# A helical minibinder against an Aha1-like domain

The starting design is an 81-residue minibinder with three helices. Helix 2 lies along the target and supplies most of the interface, with support from helices 1 and 3. The target is the Activator of Hsp90 ATPase homologue 1/2-like C-terminal domain-containing protein from Rheinheimera, possibly just one domain of it. All structures and outcomes here are model predictions, not experimental findings.

Target: MVDSVLVQVRHLFRQPPTQVFDHWLAEHQAGRWMFATPHGRMHHLKLELAPNHQFRVTEQLQGRTWVHTGEYHQIHKPHLLLFSCTTSGTQPGRGEPDMVQMQFQSHPLGCELVLSHQTSGQWAPFRQQLIEGWTHIFAGLMAELNDREYQPGEILN

Starting binder: MSERERRRRRVRRLIDRIDRLLDELEAQPDPDEDLVEELEEALLKVIFIGVALDYGDDPEKELEKEVEGVIERAERRIRRR

Predicted structure:
Amino acid sequence: MVDSVLVQVRHLFRQPPTQVFDHWLAEHQAGRWMFATPHGRMHHLKLELAPNHQFRVTEQLQGRTWVHTGEYHQIHKPHLLLFSCTTSGTQPGRGEPDMVQMQFQSHPLGCELVLSHQTSGQWAPFRQQLIEGWTHIFAGLMAELNDREYQPGEILN
Amino acid sequence: MSERERRRRRVRRLIDRIDRLLDELEAQPDPDEDLVEELEEALLKVIFIGVALDYGDDPEKELEKEVEGVIERAERRIRRR
């Protein structure tokens, strides 16, 4: 039996898929929104795209350092991203990585981003919180795309 | 005091207990890595509960019990040392 849960989030952007796609991958700006949480503080944020398309982002949350690492498995501009992600504290994660798919769909009003996040079944009771986390991340991306500077920890309404 | 306020205080206490346990483990020359990982996962879960309460949501109370169970098991393992 596979012990996993799938979360799906949809978000509408005013910009076309190409612009949303490119901004998600923009290395110098990704740290402002990619893993920001409402209560987290980004003290050292480095998005590294190594030759094998790996990334590493660090943040400070609740007085502790958290590390997000992963790998882009599929990059099909401007419509599809598929990547793995592991979040860990002082030790590297030991379980299966999470898998995230992002579909950037054309929409009459711009772009509808459909995100599918597969994670360990232990997070099933936290499904709503995972949805809200992604919604917050997309609010940050939307603010960047609309020329509003987004700071980590800021709640956008 | 409202139910939400009581839950927020409980969340804070759970966070404090996990922080103390992590501090104790980190002070050891050879800490139990599996236990550290479990406590760090529990810490993320209780932080999510706190954020949900701050947003006016009503997360299931079983989530707090799950975290408390992890804490109690960790306390027993540390005492056996």

On helix 1, binder D19, D23 and E26 form salt bridges with target R64. Helix 2 begins beside target R94, crosses W66, and continues past the target's aromatic W123 and F126. Each round applies swaps to the reference, the best design so far. Swaps always name binder residues.

## Round 1: D19N, E33L

With D19N and E33L, computed binding goes up. Binder N19 trades a salt bridge for hydrogen bonds to target R64 and the Q62 backbone, plausibly because an amide can donate as well as accept. Binder L33 gives up the salt bridge to target R94 and rests against Q91 and R94. Both swaps enter the reference.

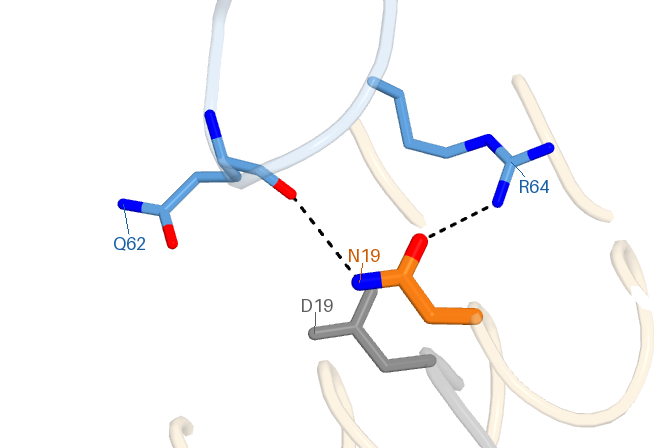
D19N beside target Q62 and R64, with the old side chain gray, the new one orange and target residues blue. These views use one predicted model apiece and draw its polar contacts as dashes; the text goes by what most predictions agree on, which may be fewer bonds.

## Round 2: L33E, V36L

L33E with V36L leaves predicted binding about level, so the reference stands. The restored glutamate only grazes target Q91 and R94, and binder L36 finds no lasting partner. This hints that D19N matters more than E33L, though neither is tested alone.

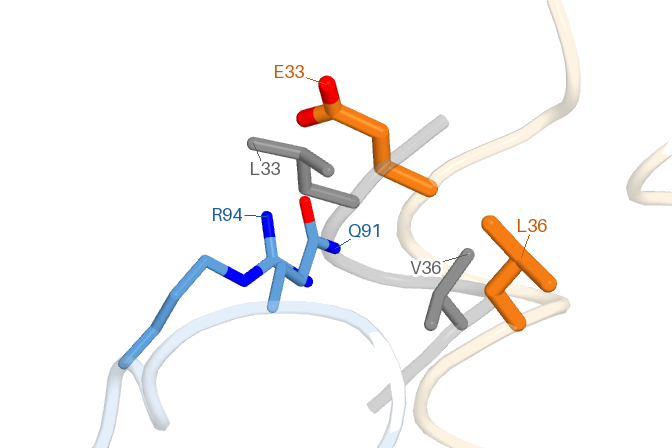
L33E and V36L near target Q91 and R94.

## Round 3: L22F, I49L, D57E

L22F, I49L and D57E roughly tie with the reference in silico and are dropped. Binder F22 and L49 still lie against target R64 and F126, respectively. Binder E57 hydrogen-bonds to target Q129 but stays near the like-charged E132. Target R64 gains binder E40 as a partner while losing N19 and D23, changes that may cancel.

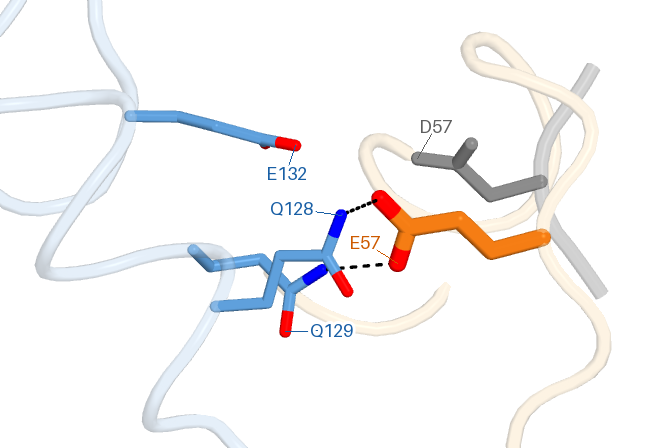
D57E with target Q128, Q129 and E132.

## Round 4: E41D, Y55Q, L63Y

By the score, E41D, Y55Q and L63Y make little difference, and none is kept. Binder D41 preserves the hydrogen bond to target Q122, and binder Q55 adds one to target E132. On helix 3, the new tyrosine touches target P125 but loses F126.

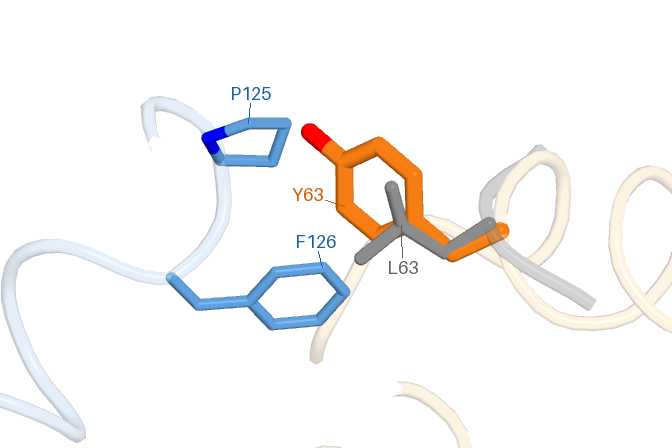
L63Y beside target P125 and F126.

## Round 5: L22I, L43V

Computed binding holds steady with L22I and L43V, leaving the reference unchanged. Binder I22 still meets target R64, while the shorter V43 keeps target W66 but no longer reaches R64. Both sites seem to tolerate β-branching.

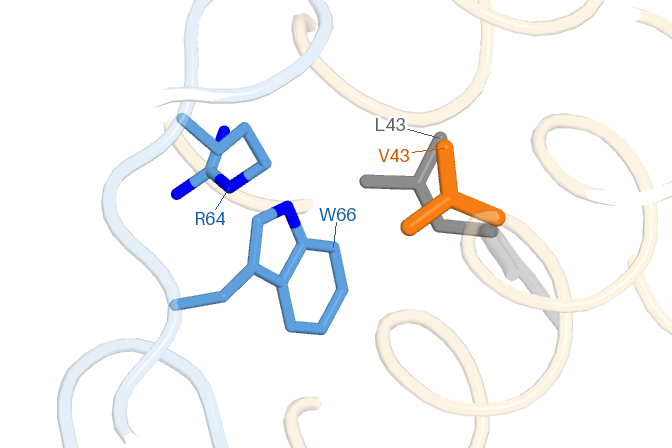
L43V with target R64 and W66.

## Round 6: L43M

L43M alone is predicted to bind better and is carried forward. Like valine, methionine keeps target W66 and loses R64, while elsewhere binder V51 picks up target T37. A flexible, sulfur-containing chain may fit the indole ring better, though the contacts alone do not explain the gain.

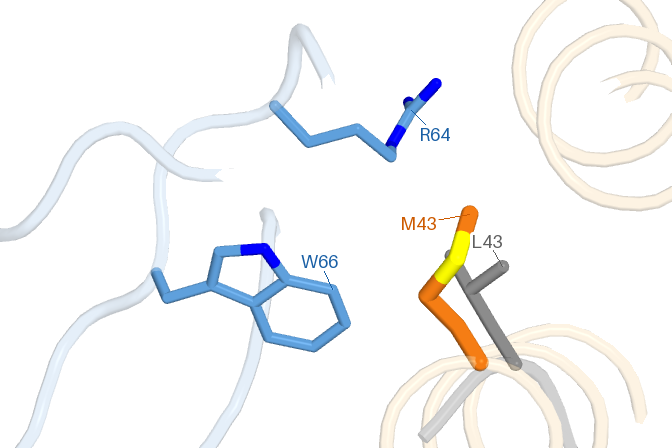
L43M with target R64 and W66.

## Round 7: L33E, D57R

L33E and D57R perform much like the reference in silico and are set aside. Binder E33 forms a salt bridge with target R94, and binder R57 turns repulsion from target E132 into attraction. Such pairs may barely repay the cost of shedding water, and some packing on target Q122 and T37 is lost.

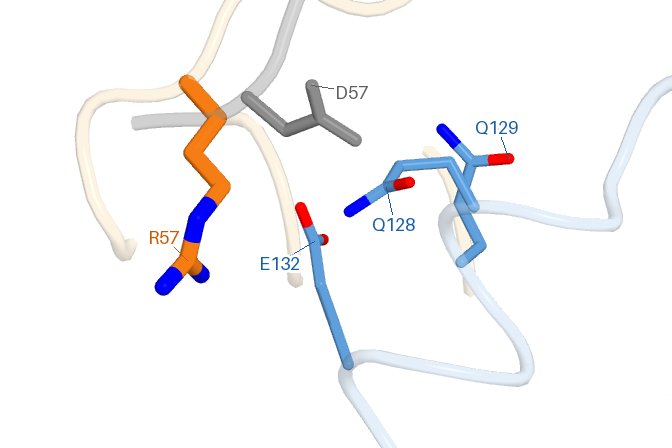
D57R near target Q128, Q129 and E132.

## Round 8: L22K, I47L

L22K with I47L sends computed binding sharply down, and both are discarded. Binder K22 puts a positive charge beside target R64, a likely penalty. Binder L47 retains target L61 and Q62, although its altered shape could also contribute.

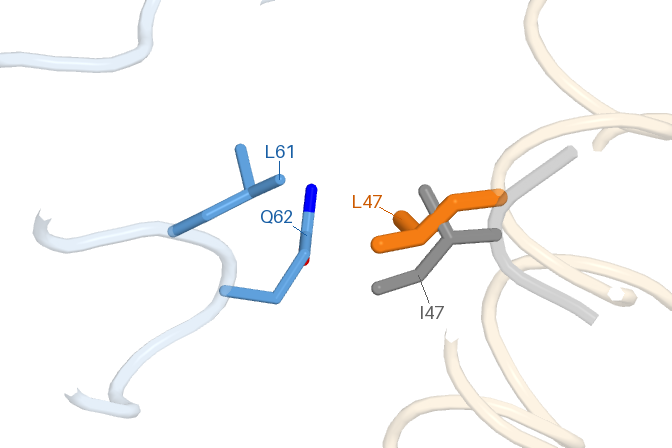
I47L against target L61 and Q62.

## Round 9: I15N, L44I, K45R

I15N, L44I and K45R are together neutral by the score, so the reference stays. Binder N15 largely withdraws from target Q62, and binder I44 keeps target W66 and W123 but loses T87. Arginine, long and positive like lysine, preserves the hydrogen bond to target Q122 and the contact with W123 and F126.

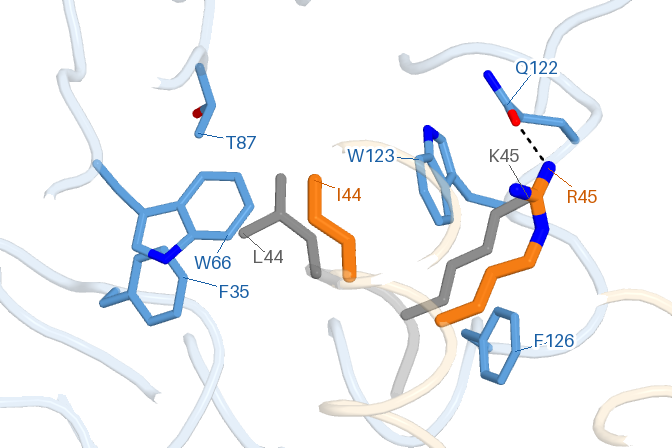
K45R and L44I among target residues including W66, Q122, W123 and F126.

## Round 10: L22A, L33I

The pair L22A and L33I underperforms in silico and is not kept. Binder I33 meets target Q91 as leucine does, but binder A22 hardly reaches target R64. Lost packing along that arginine is the likelier cause.

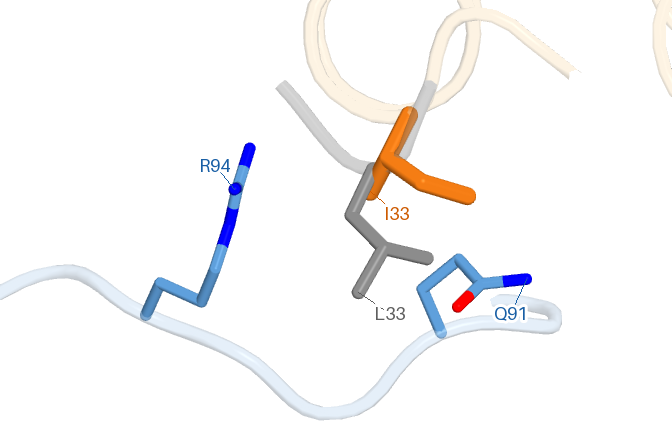
L33I near target Q91 and R94.

## Round 11: L33I, I49P, D57N

With L33I, I49P and D57N, the design is predicted to bind far worse and is dropped. Binder I33 keeps target Q91, and binder N57 hydrogen-bonds to target E132. The proline loses target F126 and, lacking a backbone NH, probably distorts helix 2. Consistent with that, binder L44 and L63 lose target W123 and P125, respectively.

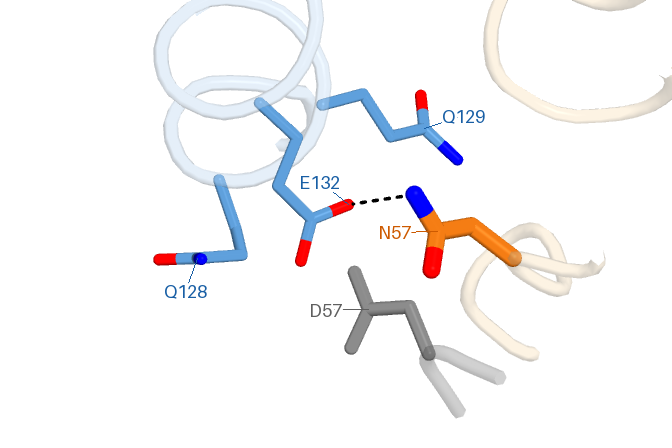
D57N with target Q128, Q129 and E132.

## Round 12: E40A, K45E

E40A with K45E is far inferior by the score, and the reference holds. Binder A40 still touches target W66 but cannot hydrogen-bond to the backbone of target G89 and T90. Binder E45 stays on target W123 and F126, with reversed charge and no bond to Q122. Either swap could be responsible.

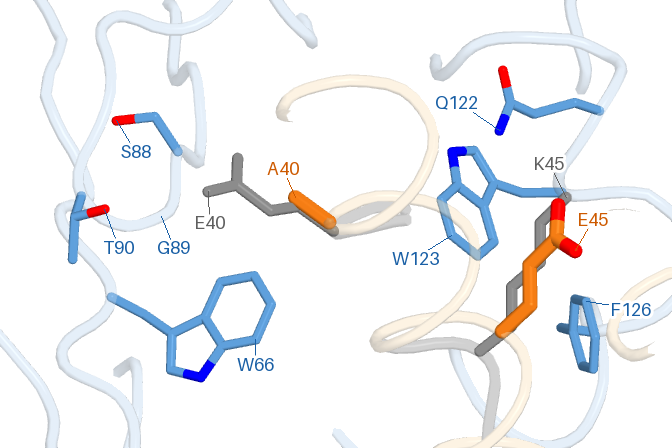
K45E and E40A with target residues including W66, G89, T90, Q122 and W123.

## Round 13: E37A

E37A leaves computed binding essentially unchanged and is not adopted here. The salt bridge to target R94 disappears, while binder A37, V36 and E40 all engage target Q91. The bridge appears replaceable by a closer approach to this loop.

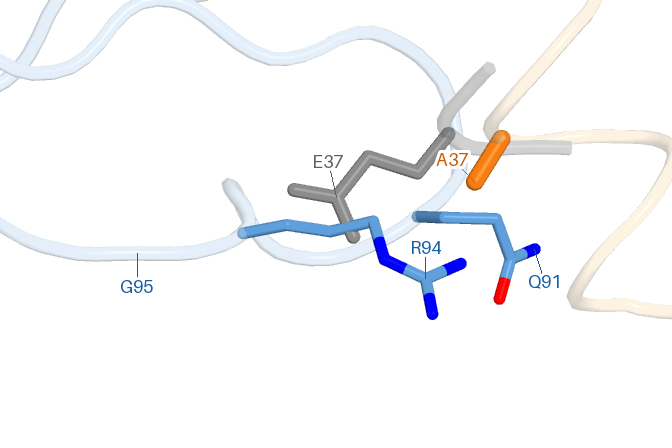
E37A beside target Q91, R94 and G95.

## Round 14: K45M

K45M is predicted to bind about as well as the reference, which keeps its lysine. Methionine loses the hydrogen bond to target Q122 yet still lies along Q122, W123 and F126. Lysine's hydrocarbon stem may therefore matter more than its charged tip.

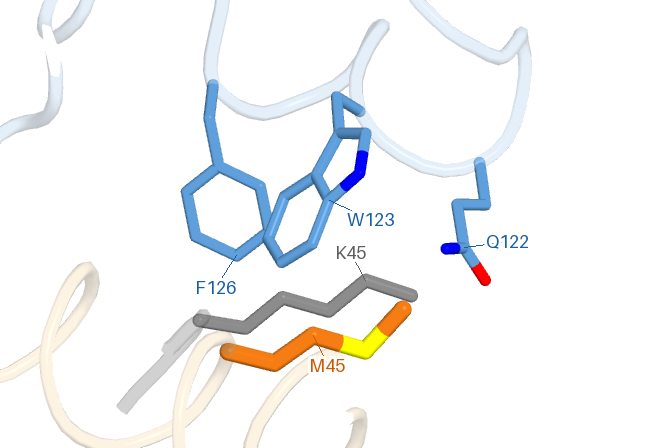
K45M against target Q122, W123 and F126.

## Round 15: E37A, F48M, V51L

Together, E37A, F48M and V51L outperform the reference in silico, and all are adopted. Binder M48 leaves target W123, keeps F126 and L130, and gains F35 and Q129, perhaps reaching where a rigid ring cannot. Binder A37 rests on target Q91 and R94, while binder L51 only brushes target A36 to P38. Since E37A alone is neutral, the gain probably needs one or both of the other swaps.

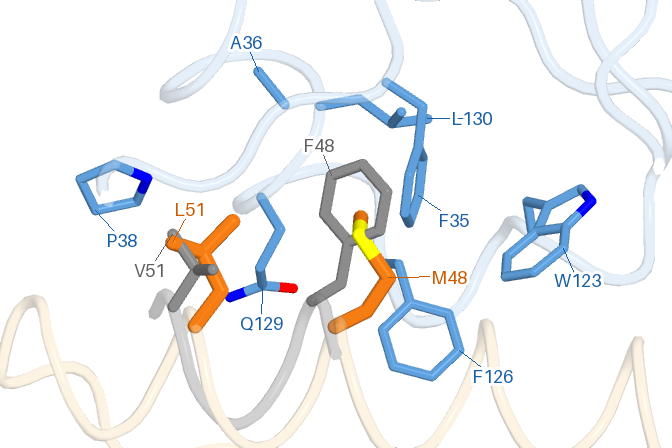
F48M and V51L among target residues including F35, P38, F126, Q129 and L130.

## Round 16: D23Y, E26D, M43F

Computed binding falls steeply with D23Y, E26D and M43F, so none is retained. Binder positions 23 and 26 both lose their salt bridges to target R64: tyrosine is uncharged, and aspartate is presumably too short. Binder F43 spreads from target W66 to Q62 and R64, possibly crowding the site.

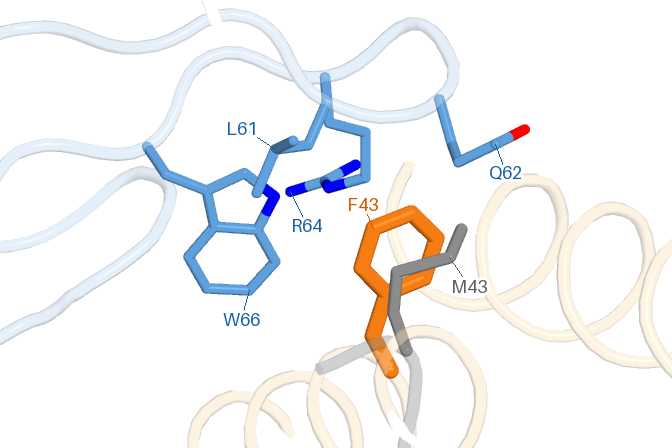
M43F with target L61, Q62, R64 and W66.

## Round 17: N19R, I47Y, L63I

The set N19R, I47Y and L63I is inferior by the score and is discarded. Binder R19 keeps the backbone bond to target Q62 but loses the bond to R64, whose charge it shares. Binder Y47 adds a hydrogen bond to target H39, though its bulk may fit poorly. Binder I63 keeps leucine's partners.

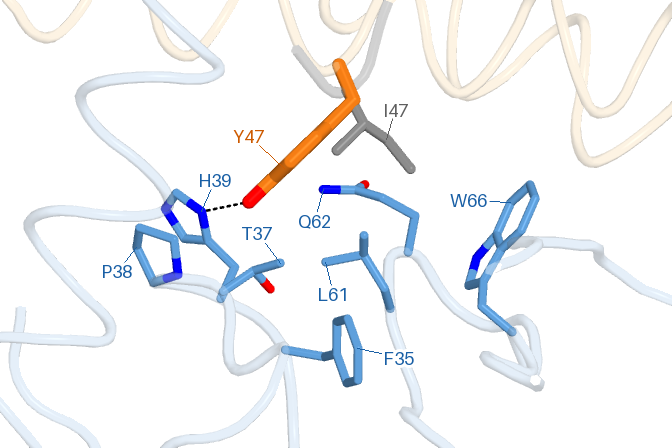
I47Y among target residues including H39, L61 and Q62.

## Round 18: R12Q, K45M

R12Q and K45M bring no clear change in predicted binding, and the reference stands. Binder Q12 gains a hydrogen bond to target Q62. Binder M45 again gives up the bond to target Q122 while covering W123 and F126.

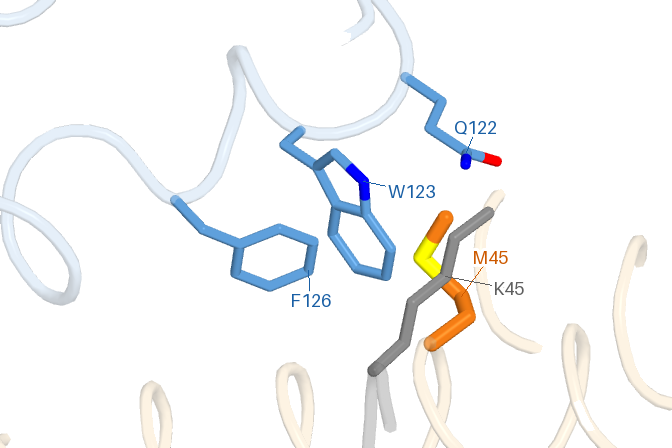
K45M beside target Q122, W123 and F126.

## Round 19: L22Y, M43F, D57G

L22Y, M43F and D57G underperform badly in silico and are dropped. Binder Y22 stays on target R64, and binder G57 has no stable contact. Binder F43 extends to target L61, Q62 and R64, and binder N19 loses its hydrogen bond to that arginine. Crowding by phenylalanine is again a suspect, but is never isolated.

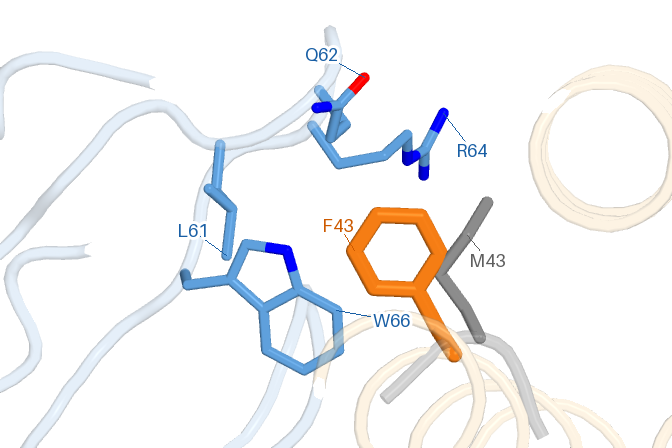
M43F against target L61, Q62, R64 and W66.

## The final design

The best design comes from round 15. It carries D19N, E33L, E37A, L43M, F48M and V51L, and is predicted to bind far better than the start, with a confidently modelled interface.

Final binder: MSERERRRRRVRRLIDRINRLLDELEAQPDPDLDLVAELEEAMLKVIMIGLALDYGDDPEKELEKEVEGVIERAERRIRRR

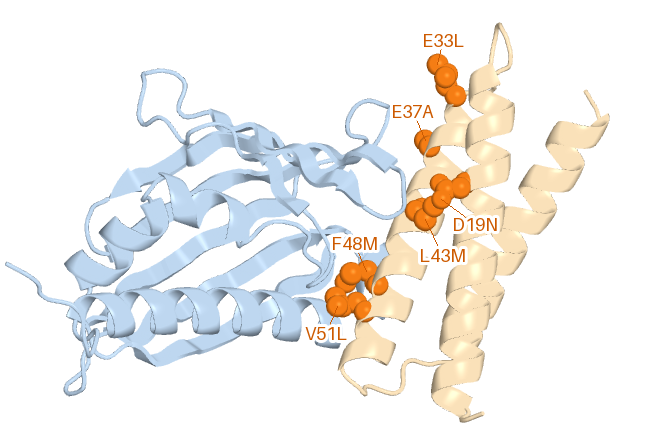
The final complex, with the target pale blue, the binder pale orange and side chains changed from the start as orange spheres.

## What this target wants

The predictions favor a nonpolar face on an unbroken helix 2. Methionine at binder 43, against target W66, is the only gain traced to a single swap. The favored face also places binder L44 on target W66 and W123, I47 on target L61 and Q62, and M48 and I49 on target F126. Binder 45 suits a long side chain: lysine, arginine or methionine.

Around that face, the predictions favor surrounding target R64 with an amide at binder 19, a sizeable nonpolar residue at 22, and the acids D23 and E26. They also favor keeping binder E40 bonded to the target loop at T90. Salt bridges to target R94 or E132 show no clear benefit.

The swaps to avoid are proline in helix 2, positive charge near target R64, removal of that arginine's partners, phenylalanine at binder 43, and E40A with K45E. Replacing binder I47 also warrants caution. These warnings are inferences, since each comes from swaps made in combination.